The starting design is a 94-residue minibinder with three helices, and it has no reliably modelled position on its target, a HEPN domain-containing protein from a Candidatus Gottesmanbacteria bacterium. Every structure and binding outcome here is a computer prediction, with no laboratory measurement behind it.

Target sequence: MNTYIALSSLAMDLDRVSIGLYRKSYKMADRFAEEALKRRREIDGKKVKPYIVKLLGDMERSLKSADNDRKAEDTLMYSTLFQNAALAIK

Starting binder sequence: DPALSGKLGSPRRQIKATIKAIKKTSERRREARERGADEEVLERIEEELEDLRDDLNELMRYFKGVAELLGPEAEEAYEELKEEADEALELIDE

This is the structural model for those sequences.
């Protein structure tokens, strides 16, 4: 299922952003943030709950933030919530 | 501890935002009831509140899971937040 794959891939990218930020590996974090934004564009908002659409927007804003400490917190949370959303679609 | 604060900050902010949305949507429901809005309008507002209930419950579960890993101070923060969340959930049932 395309939406399941897209949400699962997004969750994995965001996990890598969080890991990169906590390790201060900013090139790694930036690379996976770019992949997350690409994956976000592949998710059809009509195929997920409105709450997930809201979280996707919040996640995009967080990835564009210069506040790396908050971004690391945010991406860890979003990774978990989007993985849960992917599993709920199956 | 900054590591402790960092793991709970994001879910706390989302929970607070969801509680605020519940309060605003509950007020919209009260106002619609007072003006005699038709059943279709009221049903849409009720659907919004049920979605917000599900969202808040998912966020509270996430917060609780992280708090249990972090220890007593984090568990106390969860209990305080739970009181606020429960009050918001009661508004949905009004």
């Amino acid at each position: 299922m395309n939406t399941y794959i897209a949400l699962s891939s997004l969750a994995m990218d965001l996990d890598r952003v969080s890991i990169g930020l906590y390790r201060k590996s900013y090139k790694m974090a930036d690379r996976f943030a770019e992949e997350a934004l690409k994956r976000r564009r592949e998710i059809d908002g009509k195929k997920v709950k409105p709450y997930i659409v809201k979280l996707l927007g919040d996640m995009e804003r967080s990835l564009k933030s210069a506040d790396n400490d908050r971004k690391a917190e945010d991406t860890l949370m979003y990774s978990t919530l989007f993985q849960n959303a992917a599993l709920a679609i199956k | 501890d900054p590591a402790l604060s960092g793991k709970l900050g994001s879910p706390r902010r989302q929970i607070k935002a969801t509680i605020k949305a519940i309060k605003k949507t509950s007020e919209r429901r009260r106002e619609a009831r007072e003006r005699g809005a038709d059943e279709e309008v009221l049903e849409r507002i009720e659907e919004e509140l049920e979605d917000l209930r599900d969202d808040l419950n998912e966020l509270m579960r996430y917060f609780k899971g992280v708090a249990e890993l972090l220890g007593p101070e984090a568990e106390e923060a969860y209990e305080e937040l739970k009181e606020e969340a429960d009050e918001a959930l009661e508004l949905i049932d009004e």

Each mutant is made from the working design, the best one so far, and compared with it. Replacements are always in the binder.

We begin with Gly6 to Tyr and Ser10 to Pro in the first helix, and Glu58 to Lys in the second. None of the old residues has a dependable contact. Do these replacements reduce affinity for the target?

Prediction: Yes, affinity seems to decrease. The mutant also lacks a reliable pose, so contacts cannot explain why.

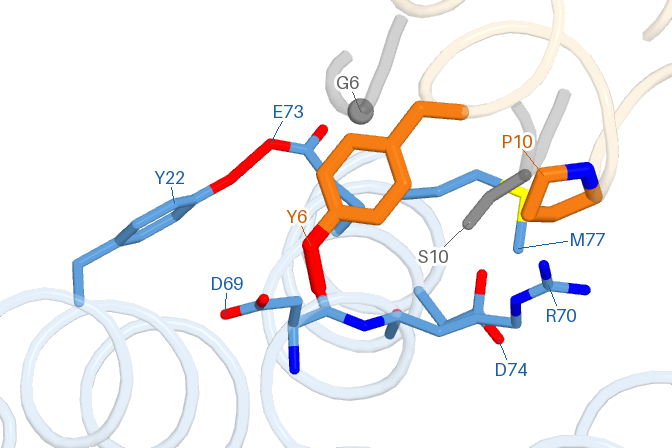
Ser10 to Pro and Gly6 to Tyr near target Arg70, Glu73, Asp74 and Met77, with old side chains gray, new ones orange and target residues blue. Here and below, any dashes link polar atoms that lie close in one sampled model; the text follows the consensus of the predictions, so the two can differ.

Arg13, in the first helix, has no established partner yet. Would reversing its charge, Arg13 to Asp, make binding worse or better?

Prediction: Worse. The placement remains uncertain, and the working design keeps its arginine.

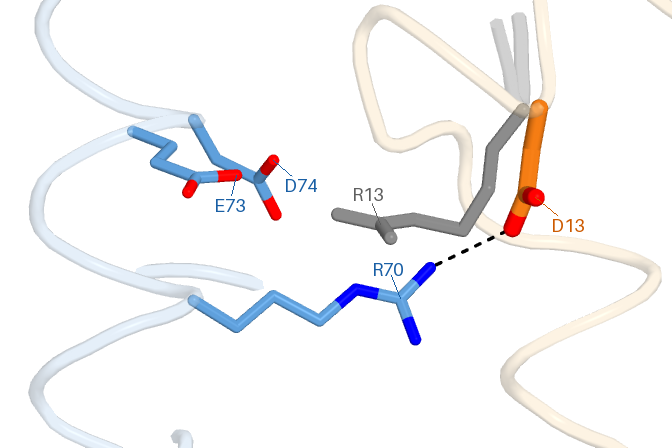
Arg13 to Asp, with target Arg70, Glu73 and Asp74.

The next mutant combines Ser5 to Ala, in a loop, with Asp51 to Ser and Asp54 to Asn in the second helix, all without known contacts. Is the interaction likely to be reinforced?

Prediction: No, likely undermined. Two negative charges are gone, but no trustworthy pose emerges to show whether that matters.

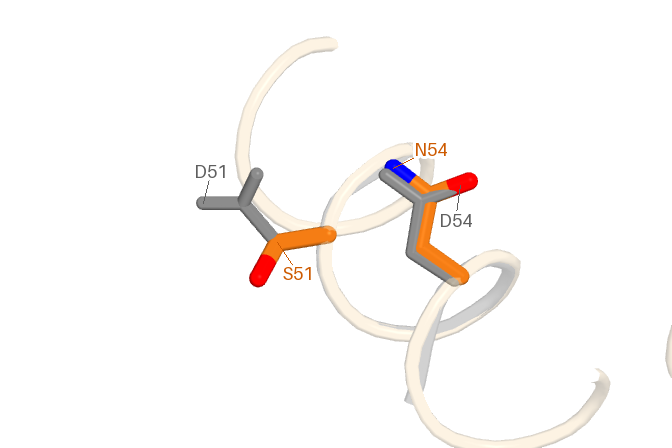
Asp51 to Ser and Asp54 to Asn, with the old binder overlaid on the new pose and no target residue near enough to draw.

Now Ser5 to Ala comes with Arg61 to Asn and Tyr62 to Val, both in the second helix. Again, the old contacts are unknown. What happens to the bound state?

Prediction: It is destabilised. With the pose still unresolved, no single replacement can be blamed.

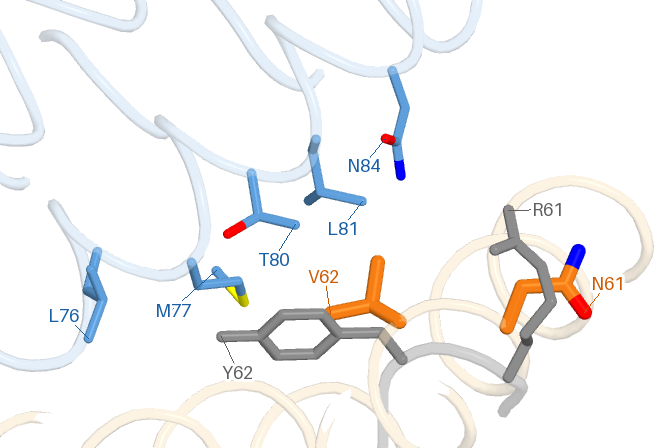
Tyr62 to Val and Arg61 to Asn, near target Met77, Thr80 and Leu81.

Back at position 13, still without a defined partner, Arg13 to Ala trims the side chain to a methyl group. Does this leave affinity intact?

Prediction: No, affinity drops. Both Asp and Ala fare worse here, hinting that the arginine is useful, though there is no firm pose to show how.

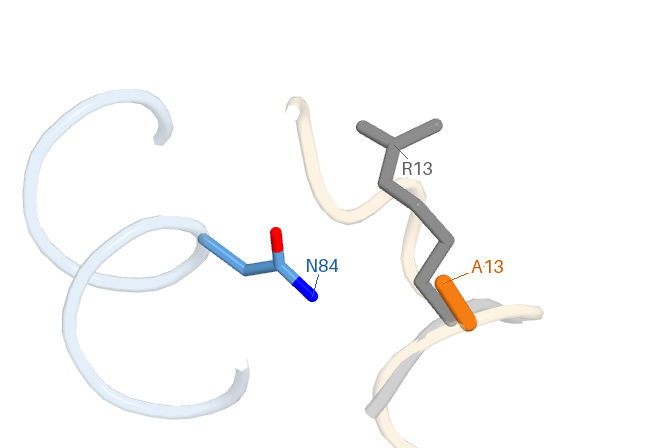
Arg13 to Ala, with the old binder overlaid on the new pose and target Asn84 drawn.

Asp55 lies in the second helix, with no reliable contact. Does Asp55 to Val reduce affinity?

Prediction: No, affinity seems to increase. The binder now takes a credible pose, with Val55 resting against target Tyr51. A nonpolar side chain probably suits that aromatic ring better than a carboxylate, which is costly to take out of water. This mutant becomes the working design.

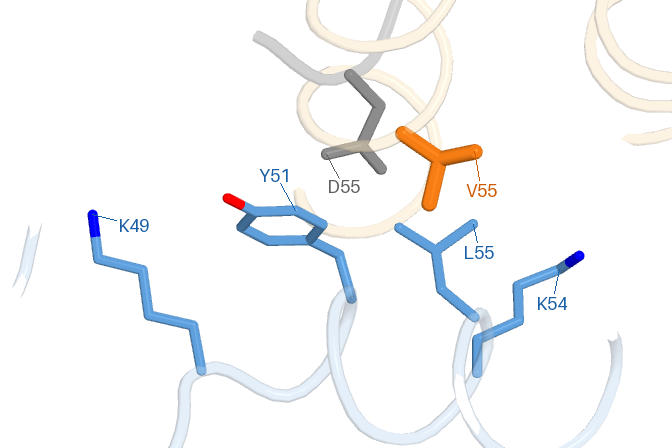
Asp55 to Val, with target Lys49, Tyr51, Lys54 and Leu55.

In this pose, binder Gln14 in the first helix hydrogen-bonds to target Tyr78, and binder Asp51 touches target Pro50. Would Gln14 to Leu together with Asp51 to Ala make binding worse or better?

Prediction: Much better. Leu14 lies against Tyr78, and Ala51 meets both Pro50 and Lys54 of the target. That lysine also gains a salt bridge from binder Glu48 and packing from binder Leu52 and Val55. The likely explanation is a snugger nonpolar fit, though the credit cannot be divided between the replacements. Both are kept.

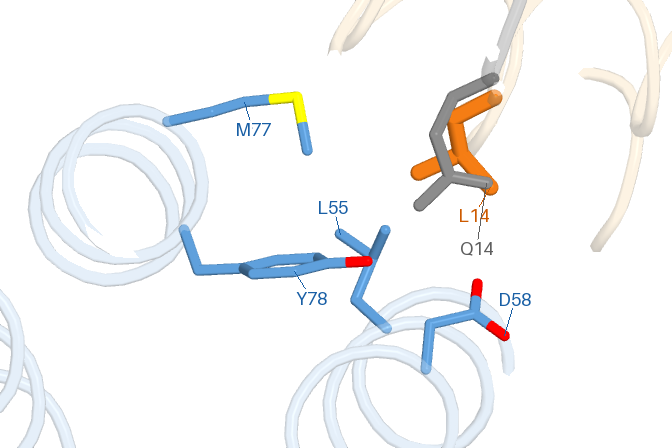
Gln14 to Leu, with target Leu55, Asp58, Met77 and Tyr78.

Binder Gly9, in the first helix, has no lasting contact, while binder Asp54 and Glu58 both lean on target Tyr51. Are Gly9 to Arg, Asp54 to Glu and Glu58 to Gln likely to reinforce the interaction?

Prediction: Yes, likely reinforced. Arg9 forms a salt bridge with target Glu73, while Glu54 and Gln58 stay against Tyr51. The new charge pair is a plausible cause, but the other replacements may contribute. All three enter the working design.

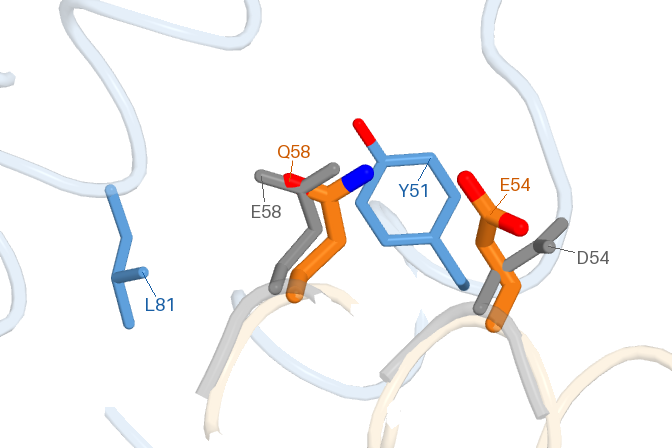
Glu58 to Gln and Asp54 to Glu, with target Tyr51 and Leu81.

Binder Ala51 nestles against target Pro50 and Lys54. How does Ala51 to Ser affect the bound state?

Prediction: It is destabilised. Ser51 still touches Lys54 but loses Pro50. A hydroxyl probably suits this spot beside the proline ring less well than a plain methyl, which also fits the earlier gain when Asp51 was replaced. Alanine stays.

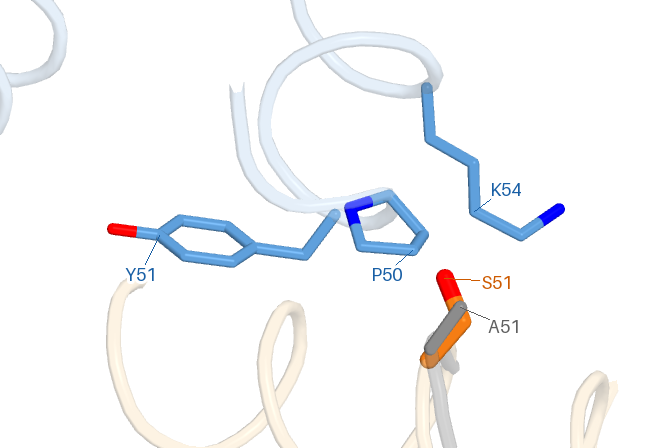
Ala51 to Ser, with target Pro50, Tyr51 and Lys54.

Binder Gly6 only grazes target Glu73. Does Gly6 to Ser leave affinity intact?

Prediction: Yes, affinity is about the same. Serine makes equally faint contact, and binder Ser10 stops packing against Glu73 at no evident cost. Position 6 seems peripheral, and the working design is unchanged.

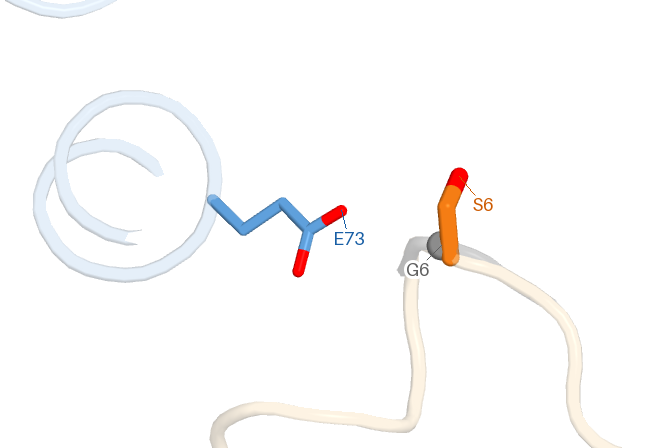
Gly6 to Ser, beside target Glu73.

Binder Ser10 touches target Glu73, Asp74 and Met77, hydrogen-bonding to both the side chain and backbone of Asp74. Binder Glu76, in the third helix, has no regular partner. Do Ser10 to Ala and Glu76 to Lys reduce affinity?

Prediction: No, affinity seems steady. Ala10 keeps the packing without the hydrogen bonds, and Lys76 finds no partner. Perhaps a close fit matters more than the hydroxyl, whose bonds only replace ones it could make with water. Neither replacement is adopted.

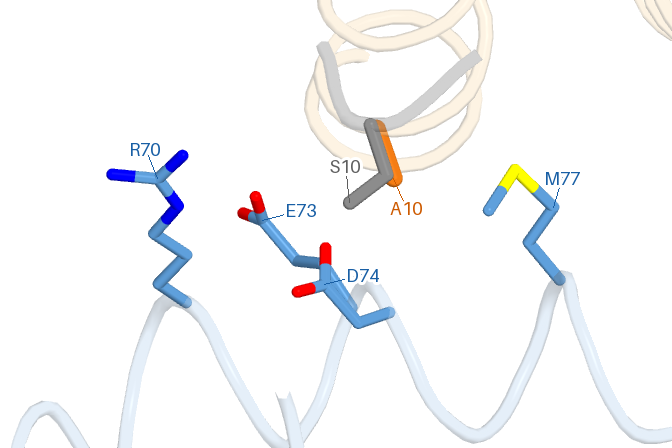
Ser10 to Ala, with target Arg70, Glu73, Asp74 and Met77.

Along the first helix, Arg9 pairs with target Glu73 and Leu14 covers target Tyr78. Binder Arg13 forms a salt bridge with target Asp74 and lies against target Arg70 despite their shared charge. Would Arg9 to Trp, Arg13 to Lys and Leu14 to Arg make binding worse or better?

Prediction: Much worse. The pose shifts, and none of the new residues holds a steady contact. Binder Ser10 loses target Met77 and its bond to the Asp74 backbone, and binder Tyr62 comes off target Leu81. Disturbing charge pairs and nonpolar packing together probably unseats the helix, although no one replacement can be singled out. The mutant is dropped.

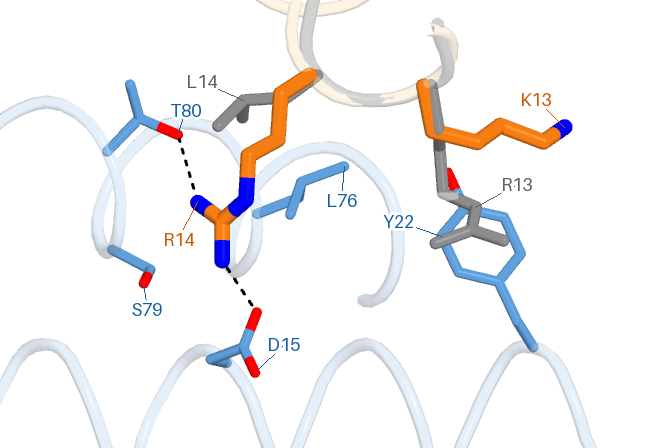
Leu14 to Arg and Arg13 to Lys, with the old binder overlaid on the new pose and target Asp15, Tyr22, Leu76, Ser79 and Thr80 drawn.

Binder Glu90, in the third helix, makes no sustained contact with the target. Is Glu90 to Ala likely to reinforce the interaction?

Prediction: No, likely left as is. Alanine makes no such contact either, presumably because the position lies outside the interface. Glu90 remains.

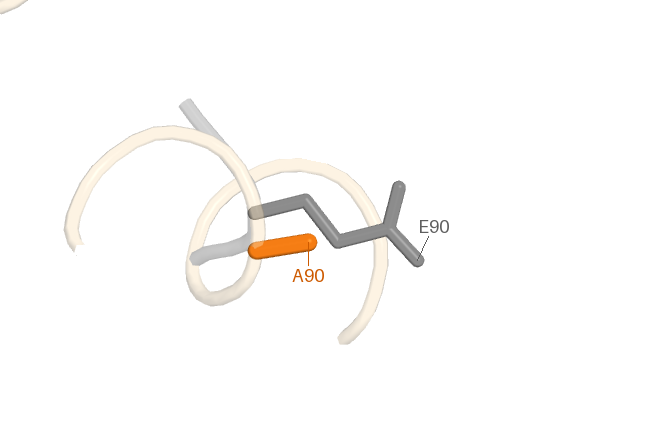
Glu90 to Ala, with no target residue close enough to draw.

Binder Arg9 is paired with target Glu73, and binder Gln58 rests on target Tyr51. What do Arg9 to Tyr and Gln58 to His do to the bound state?

Prediction: It is strongly destabilised. Tyr9 packs against and hydrogen-bonds to target Arg70, and His58 adds a hydrogen bond to Tyr51 while still touching it. But the Glu73 salt bridge disappears, binder Arg13 no longer packs against Arg70, and binder Glu48 loses its salt bridge to target Lys54. The new hydrogen bonds apparently cannot make up for these losses. Both mutants with an aromatic residue in place of Arg9 fare far worse, suggesting that its charge matters, though each carries other changes. The working design stands.

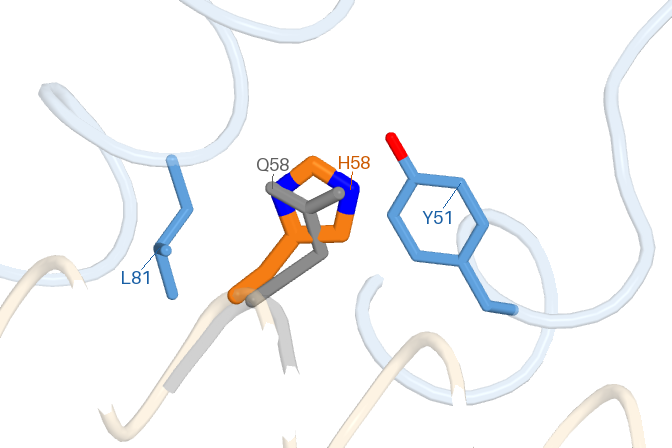
Gln58 to His, with target Tyr51 and Leu81.

Ala17 and Arg28 in the binder's first helix, and Glu46 in its second, all lack a consistent target contact. Do Ala17 to Lys, Arg28 to Glu and Glu46 to Arg leave affinity intact?

Prediction: No, affinity actually increases. Lys17 reaches target Asp58 to form a salt bridge, despite the positive target Arg61 nearby. Glu28 and Arg46 remain unengaged, and binder Ser10 loses its packing on target Glu73. Lys17 is the likeliest source of the gain, but it is not tested alone. All three are carried forward.

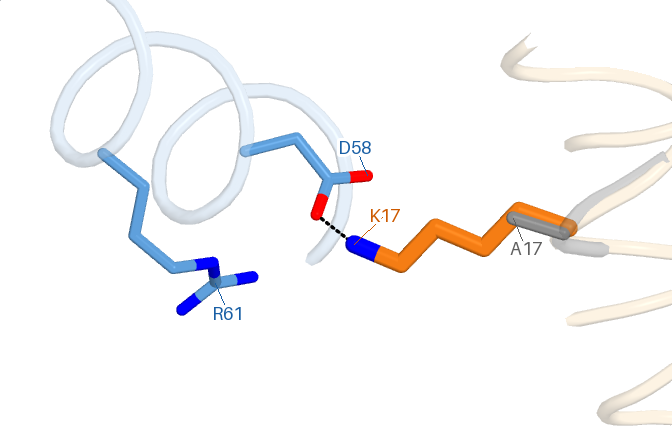
Ala17 to Lys, with target Asp58 and Arg61.

In the first helix, Lys7 just brushes target Leu76, and Arg29 has no steady partner. Do Lys7 to Arg and Arg29 to Lys reduce affinity?

Prediction: No, affinity seems steady. Arg7 is just as marginal, and Lys29 stays unpartnered. These swaps preserve charge at positions that appear to contribute little, and neither is kept.

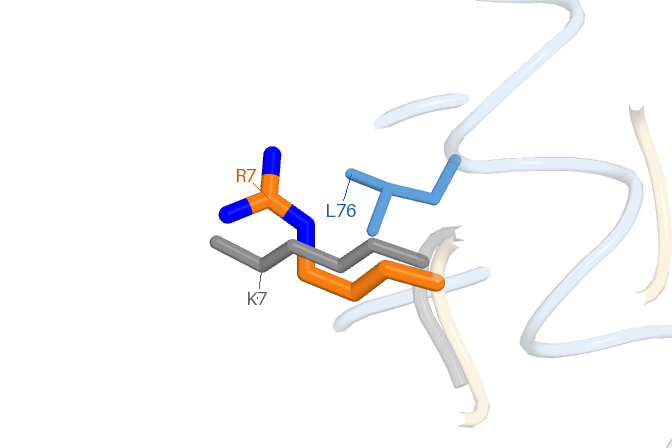
Lys7 to Arg, near target Leu76.

The best design overall is therefore the one that gains Lys17, Glu28 and Arg46, on top of Val55, Leu14, Ala51, Arg9, Glu54 and Gln58. It is predicted to bind far better than the start, with a confidently modelled interface.

Final binder sequence: DPALSGKLRSPRRLIKKTIKAIKKTSEERREARERGADEEVLERIREELEALREVLNQLMRYFKGVAELLGPEAEEAYEELKEEADEALELIDE

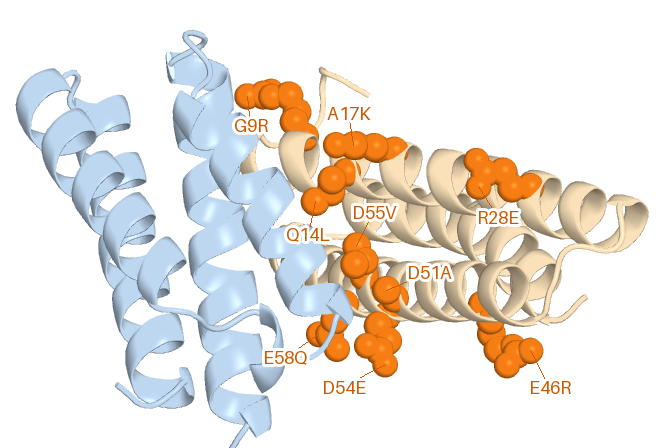
The whole final complex, with the target pale blue, the binder pale orange and side chains that differ from the start as orange spheres.

So what does this target want? The predictions favor two binder helices laid against its helical surface, with nonpolar packing flanked by salt bridges. On the first helix, they favor long, positive side chains facing the target's acids: Arg9 for Glu73, Arg13 for Asp74 and Lys17 for Asp58. Between these sit a small residue at position 10, Ser or Ala, Pro11 against target Met77, and nonpolar Leu14 against target Tyr78.

On the second helix, they favor small, nonpolar Ala51 beside target Pro50 and Val55 against target Tyr51. Those two binder residues and Leu52 also pack along target Lys54, whose charge is met by binder Glu48. Binder Glu54 and Gln58 line target Tyr51, and binder Tyr62 covers target Met77, Thr80 and Leu81.

The predictions argue against Ser at binder position 51, Asp at 55 and replacing Arg13. With less certainty, since the changes come in groups, they disfavor aromatics at 9 and a charge at 14. The replacements tried in the third helix, and the mild swaps at the edge of the interface, bring no predicted gain.